Biochemist: The target is a bacterial DUF2442 domain-containing protein, possibly just one domain of it: MIELHPKCVLIPEATRYRKKAVRIIRFDEPDLIIEVQGEGLSYARIVFRDVIGFRVMDEREITEFWNEYSEPNGWLWEVLDGGWLSLEKNRKDFNLLNLPTREFFVVDEFCVNIWCLNEPEIIDLGADPSSTA

The starting nanobody, numbered sequentially, is: QVQLQESGGGLVQAGGSLRLSCAASGRTEGIFLYAWFRQTPGKEREFVAAITWKSGSTLYADSVKGRLTISRGNAKNTVSLQMNVLKPDDTAVYYCAAFRRLSFRIYTYWGQGTQVTVSS

Co-folded model of the target and the binder:
Amino acid sequence: MIELHPKCVLIPEATRYRKKAVRIIRFDEPDLIIEVQGEGLSYARIVFRDVIGFRVMDEREITEFWNEYSEPNGWLWEVLDGGWLSLEKNRKDFNLLNLPTREFFVVDEFCVNIWCLNEPEIIDLGADPSSTA
Amino acid sequence: QVQLQESGGGLVQAGGSLRLSCAASGRTEGIFLYAWFRQTPGKEREFVAAITWKSGSTLYADSVKGRLTISRGNAKNTVSLQMNVLKPDDTAVYYCAAFRRLSFRIYTYWGQGTQVTVSS
Repeated sequence: MIELHPKCVLIPEATRYRKKAVRIIRFDEPDLIIEVQGEGLSYARIVFRDVIGFRVMDEREITEFWNEYSEPNGWLWEVLDGGWLSLEKNRKDFNLLNLPTREFFVVDEFCVNIWCLNEPEIIDLGADPSSTA
Repeated sequence: QVQLQESGGGLVQAGGSLRLSCAASGRTEGIFLYAWFRQTPGKEREFVAAITWKSGSTLYADSVKGRLTISRGNAKNTVSLQMNVLKPDDTAVYYCAAFRRLSFRIYTYWGQGTQVTVSS
């Protein structure tokens, strides 16, 4: 039995959006797009570039995160250790050897773990989710 | 099924420059990332730099930031590593790596390596 003890840090740019919901999770290969609705009709688009892998799971299947990283404490995290990447590194056929892969975690009813090399871009959509520059 | 050939290594004095090149051949469709690693005897391979193929985003090890630059080469399926202000600690065998996504798997391919020696 493997016990996971995630260690995460909050992505501070996301805190200005008091997230109510994730609206869209879309894979525009190789990028993962997550759009969120915040309080007061405040929308944002989170872009994860050149995604190595991702998973979308019911929050009830990833309870190792809930002790410290539930939504009252934040909703967009970088996972430094003890998360999905740490679990997969123990798998026999794992083949991302020595690549400095980073893991991000988005909290919602369906949570998303993302593997990529760089921080996500956070794009403000204002009050209209169809408005983009 | 992917072959990687490095070139451009050699002997250089401290403070000097070298440009490494890596050419990929064979079944290159699906390569989404190229990287350079380096290795000295008795140590594990160490990450140096990476470039994502579609977006061109780059990442560097802290030890080489500001001195080494990874970029797409002029030739198809080629990447370069421009190495400036070289230090004796940069002496190593430099390996090109390619990461290829095929269906649901990622495959890693390695070149044979090219020696870089920086004399003081």

Structural biologist: All the structures and binding effects we discuss are computed, not measured.

Biochemist: What happens with F32Y/F99W?

Structural biologist: Computed binding goes down. In the starting binder, F32 in CDR1 grazes target I52, and F99 in CDR3 rests against target L99. The mutant has no reliable pose. Both replacements add bulk and a polar group, which may fit poorly here, but their effects cannot be separated.

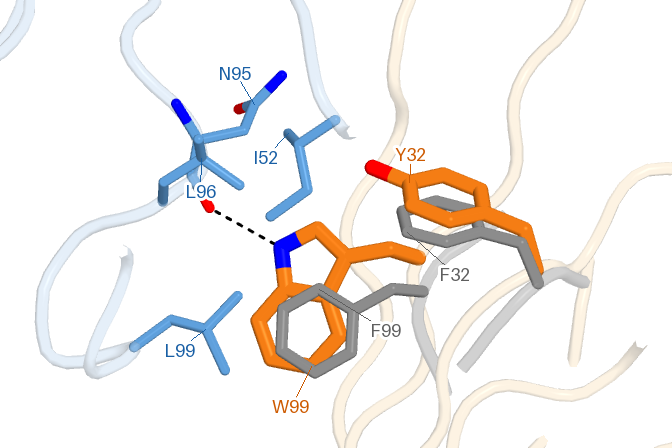
F32Y/F99W near target I52, N95, L96 and L99, with old side chains gray, new ones orange and target residues blue. These views use one predicted model apiece and draw its polar contacts as dashes; a bond that most other predictions lack is treated as absent in the text.

Biochemist: And F99D/I106V, both in CDR3?

Structural biologist: This mutant scores below the baseline and cannot be placed with confidence. Binder F99 originally contacts target L99, while binder I106 lies against target I52 and L96. Adding charge and trimming a side chain could each weaken this hydrophobic packing.

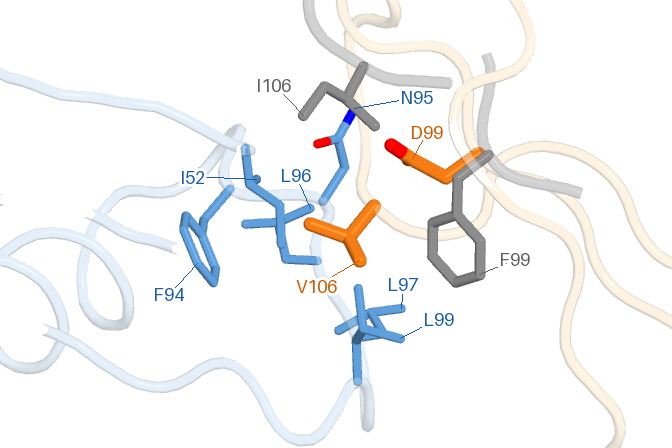
F99D/I106V near target I52, L96 and L99.

Biochemist: What about R101G, in the same loop?

Structural biologist: Predicted binding is reduced. The arginine hydrogen-bonds to the backbone of target V51 and I52. Glycine has no side chain to do that and may loosen the loop, and no dependable pose emerges.

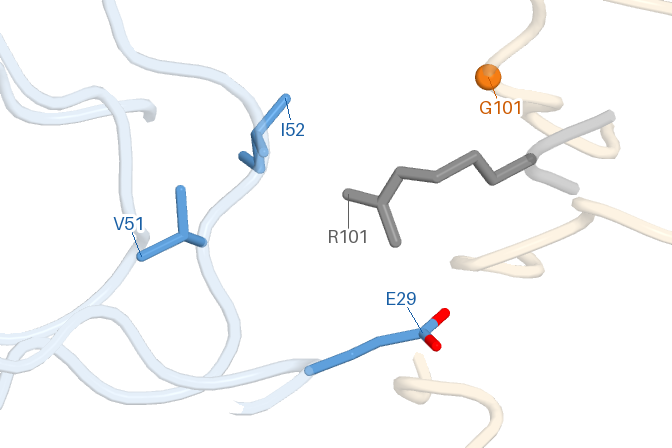
R101G near target E29, V51 and I52.

Biochemist: How does L59V in CDR2 fare?

Structural biologist: Computed binding goes up, so this becomes the baseline. Leucine leans on target P100, whereas valine meets target L117. The shorter side chain may settle better there, although the contacts don't fully explain the gain, and binder R101 loses its bond to the target I52 backbone.

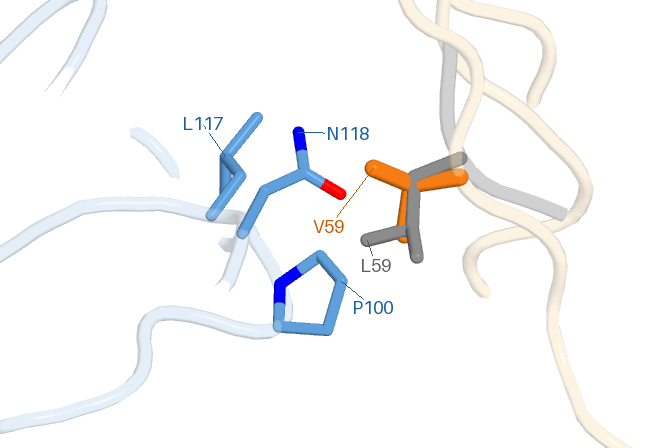
L59V near target P100, L117 and N118.

Biochemist: With V59 in place, what does R101E do?

Structural biologist: It is predicted to be severely damaging. In this baseline the arginine forms a salt bridge with target E29 and a hydrogen bond to the target V51 backbone. The mutant has no trustworthy pose, plausibly because glutamate cannot donate that bond and would repel E29.

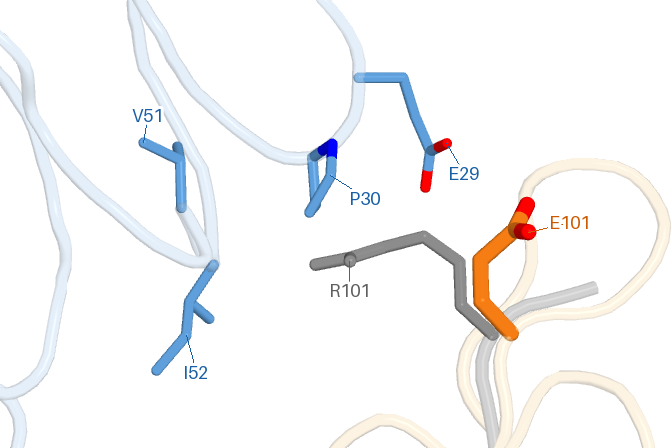
R101E near target E29, P30, V51 and I52.

Biochemist: And R101P?

Structural biologist: It scores below the baseline. Proline keeps no consistent contact with the target, so both arginine interactions disappear. Salt bridges appear from binder K54 to target E29 and from binder R105 to target D93, but apparently do not compensate.

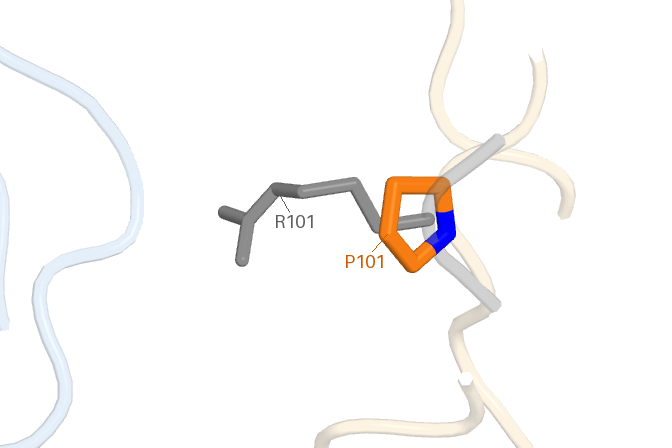
R101P, with no target residue close enough to be drawn.

Biochemist: What is the effect of I106A?

Structural biologist: Predicted binding is reduced. Here isoleucine nestles against target I52 and L97, while alanine only brushes target L96. Binder L33 also loses contact with target L117. A methyl group is probably too small for this hydrophobic patch.

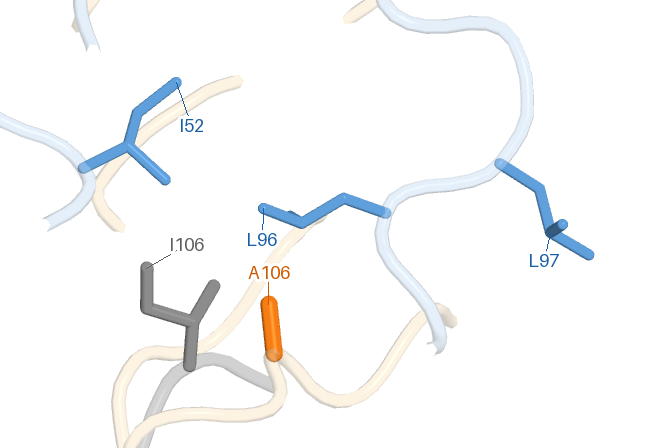
I106A near target I52, L96 and L97.

Biochemist: What about S55N in CDR2?

Structural biologist: Predicted binding is greatly improved, and N55 joins V59 in the baseline. Serine hardly reaches target D50, but asparagine packs against it and hydrogen-bonds to both D50 and target D31. The longer amide seems well suited to these carboxylates. Nearby, binder K54 gains packing and a salt bridge with target E29, and binder S57 bonds to D50.

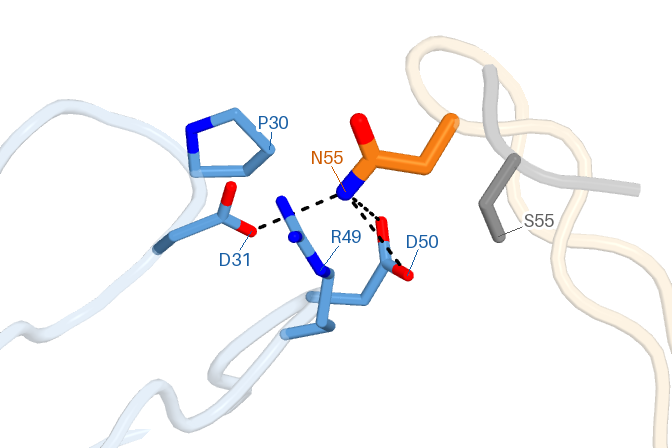
S55N near target P30, D31, R49 and D50.

Biochemist: Does S103G in CDR3 change anything?

Structural biologist: Computed binding is essentially unchanged. Neither residue makes a lasting contact with the target, which probably explains the indifference. The baseline keeps serine.

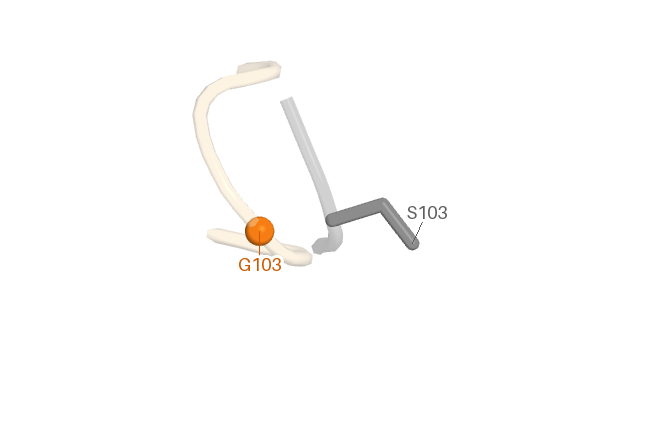
S103G, with no target residue close enough to be drawn.

Biochemist: How about R101F?

Structural biologist: Computed binding drops sharply, and the pose becomes uncertain. In this baseline the arginine hydrogen-bonds to the target I52 backbone. Phenylalanine supplies bulk but no side-chain donor, so size alone seems insufficient.

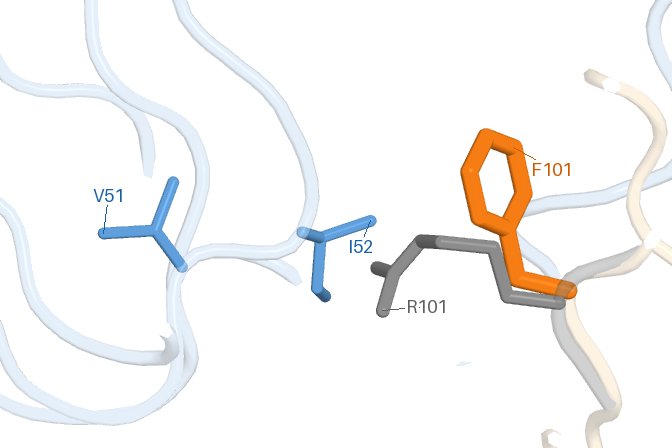
R101F near target V51 and I52.

Biochemist: What does I106A do now that N55 is present?

Structural biologist: It again scores below the baseline. Isoleucine's packing against target L96 gives way to a backbone hydrogen bond with target N95. Binder K54 also stops packing against target E29, and binder R101 loses its bond to target I52. The backbone bond seems a poor substitute for hydrophobic contact.

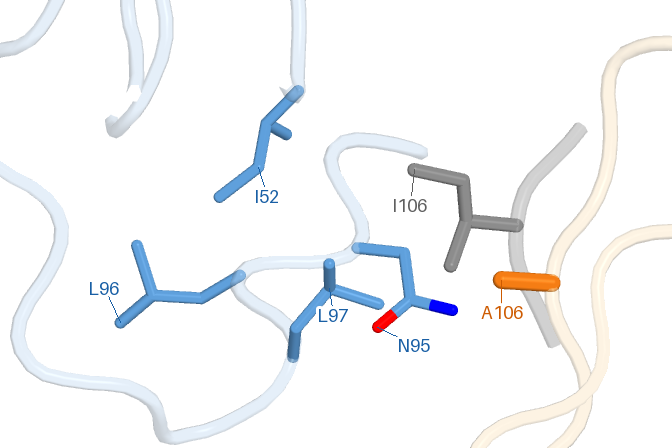
I106A near target I52, N95, L96 and L97.

Biochemist: And T52I in CDR2?

Structural biologist: This is predicted to be very damaging. Binder T52 both packs against and hydrogen-bonds to target D50, and the mutant has no convincing pose. Isoleucine keeps the branching but lacks the hydroxyl, likely leaving a greasy group against a charge.

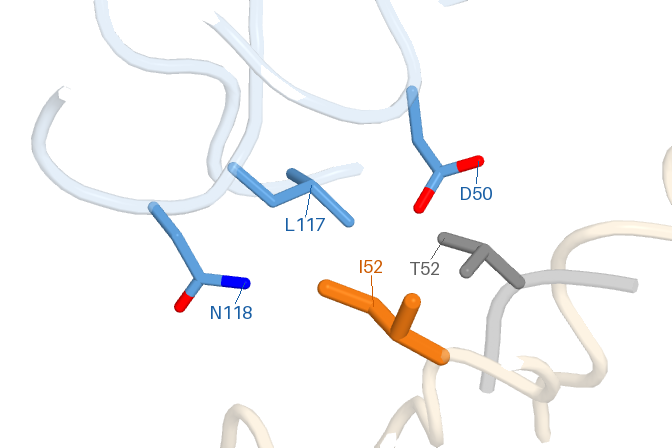
T52I near target D50, L117 and N118.

Biochemist: What about I106L?

Structural biologist: It is predicted to be tolerated, with no clear gain, so isoleucine stays. Leucine preserves the packing against target L96 and adds a backbone bond to target N95. Binder F32 also meets target I52, and binder R101 pairs with target E29. Considering the alanine results, hydrophobic size seems to matter more than exact shape.

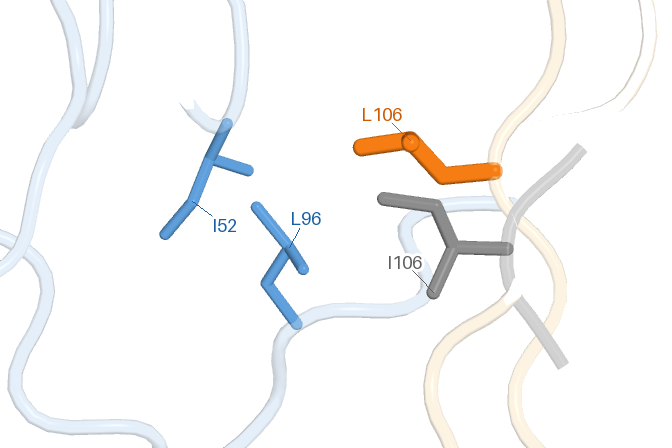
I106L near target I52 and L96.

Biochemist: How does S57Q in CDR2 fare?

Structural biologist: Predicted binding is about unchanged. Serine's hydrogen bond to target D50 is traded for packing against target R49, and binder V59 picks up target P100. The exchange looks roughly even, and it is not carried forward.

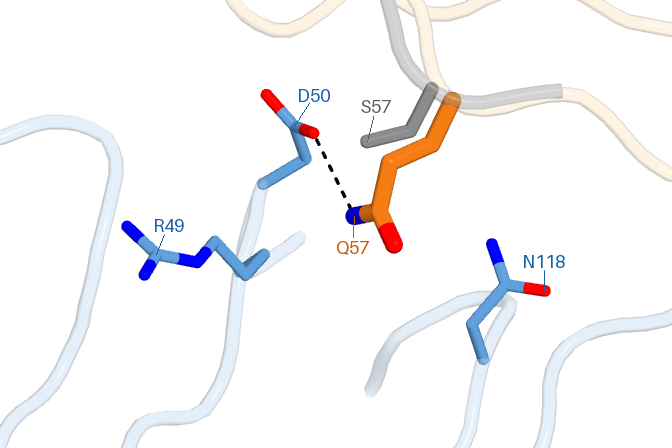
S57Q near target R49, D50 and N118.

Biochemist: And S57I/V59F?

Structural biologist: Computed binding goes down. Isoleucine gives up serine's bond to target D50 and only skims target R49, D50 and N118. Phenylalanine keeps valine's contact with target L117 and extends to N118. Other contacts appear, including the salt bridge from binder R101 to target E29, while binder K54 loses its packing there. Lost polarity or added bulk could be responsible.

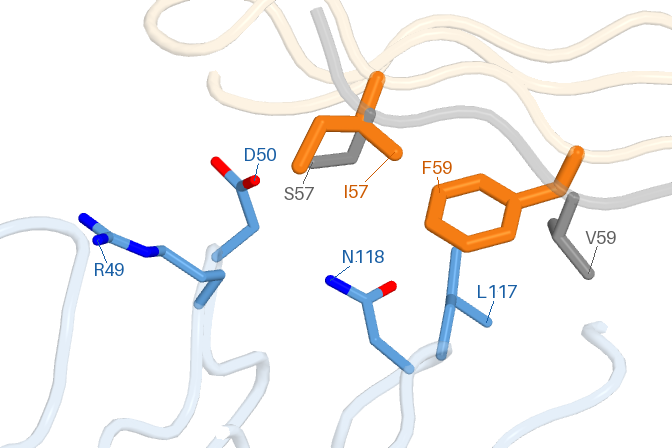
S57I/V59F near target R49, D50, L117 and N118.

Biochemist: What about S57Q/T108P?

Structural biologist: The pair is predicted to be advantageous and enters the baseline. Glutamine keeps serine's hydrogen bond to target D50 while packing against target R49 and N118. In CDR3, T108 scarcely reaches target N95, and proline has no persistent contact. Binder F32 and V59 gain contacts with target I52 and P100, respectively. Binder R101 swaps its I52 bond for a salt bridge with target E29, where binder K54 loses packing.

Since S57Q alone makes little difference, proline seems to contribute, alone or together with glutamine. It might stiffen the loop, but the contacts don't establish that.

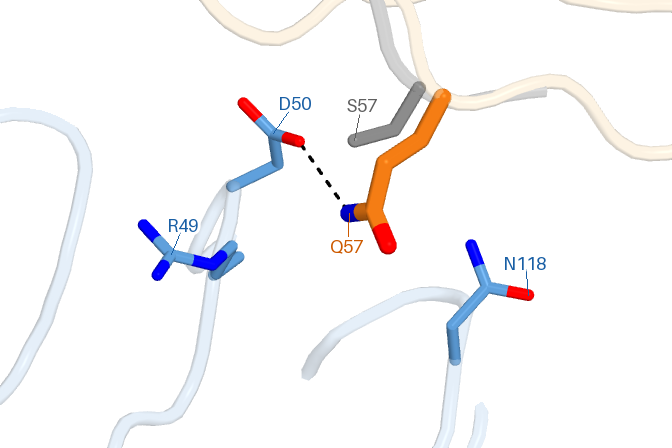
S57Q near target R49, D50 and N118.

Biochemist: On that baseline, what does T52L do?

Structural biologist: It scores far below the baseline. Leucine still touches target D50 but loses threonine's hydrogen bond. Binder N55 also loses its bond to target D31, and binder F32 and K54 part from target I52 and P30, although binder R101 now reaches P30. Together with T52I, this suggests that the position needs a small polar side chain.

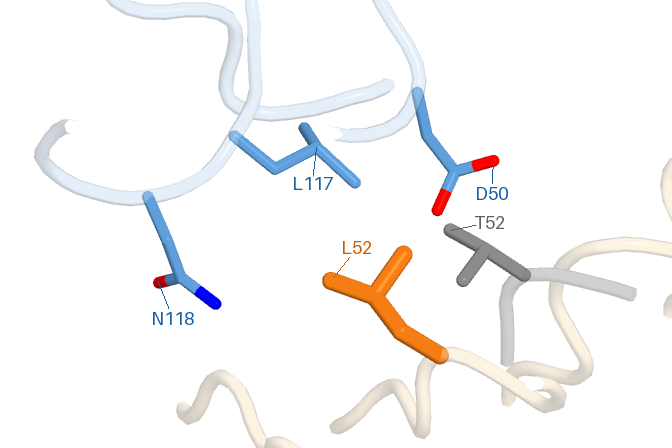
T52L near target D50, L117 and N118.

Biochemist: And R101F in this background?

Structural biologist: Predicted binding is reduced. Phenylalanine has no stable target contact, forfeiting the salt bridge to target E29 and the bond to the target V51 backbone. Binder Q57 loses target D50 and N118, and binder I106 loses target I52, while binder L33 gains target L117. Arginine may therefore help seat the wider interface.

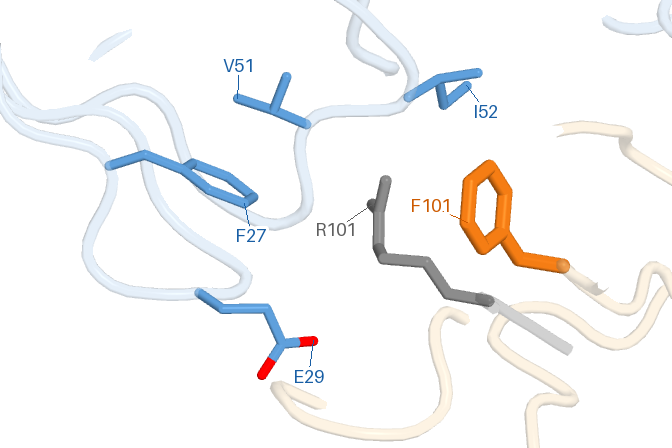
R101F near target F27, E29, V51 and I52.

Biochemist: Which design comes out best overall?

Structural biologist: The one carrying S55N/S57Q/V59 in CDR2 and P108 in CDR3, reached through L59V, S55N and S57Q/T108P. It scores far above the start, with a moderately confident predicted interface. Its sequence is: QVQLQESGGGLVQAGGSLRLSCAASGRTEGIFLYAWFRQTPGKEREFVAAITWKNGQTVYADSVKGRLTISRGNAKNTVSLQMNVLKPDDTAVYYCAAFRRLSFRIYPYWGQGTQVTVSS

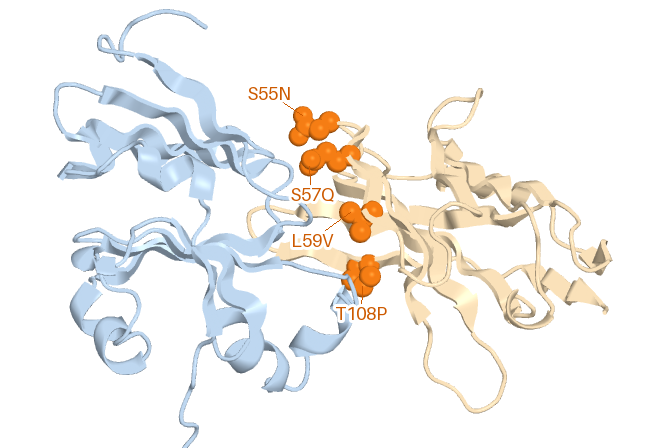
The final complex, with the target pale blue, the binder pale orange and side chains that differ from the start as orange spheres.

Biochemist: So what does this target want from a binder?

Structural biologist: The predictions favor polar partners for its acidic cluster of E29, D31 and D50. On the binder, that means a small hydroxyl at 52, an amide at 55 that reaches both aspartates, and serine or glutamine at 57. Binder K54 and R101 supply positive charge for E29, and the arginine also bonds to the target backbone.

Hydrophobic contacts complete the modelled interface. Binder 106 favors isoleucine or leucine near target I52 and L96, and binder 59 favors a compact valine against target P100 and L117. Binder F32 covers target I52 and F99 meets target L99, though neither is mutated alone. Framework F37 and F47 lie against the target's N98 to P100 loop, but are untested. Proline at binder 108 is favored alongside Q57.

The predictions argue against hydrophobic replacements at binder 52, shrinking 106 to alanine, and replacing R101, especially with a negative charge.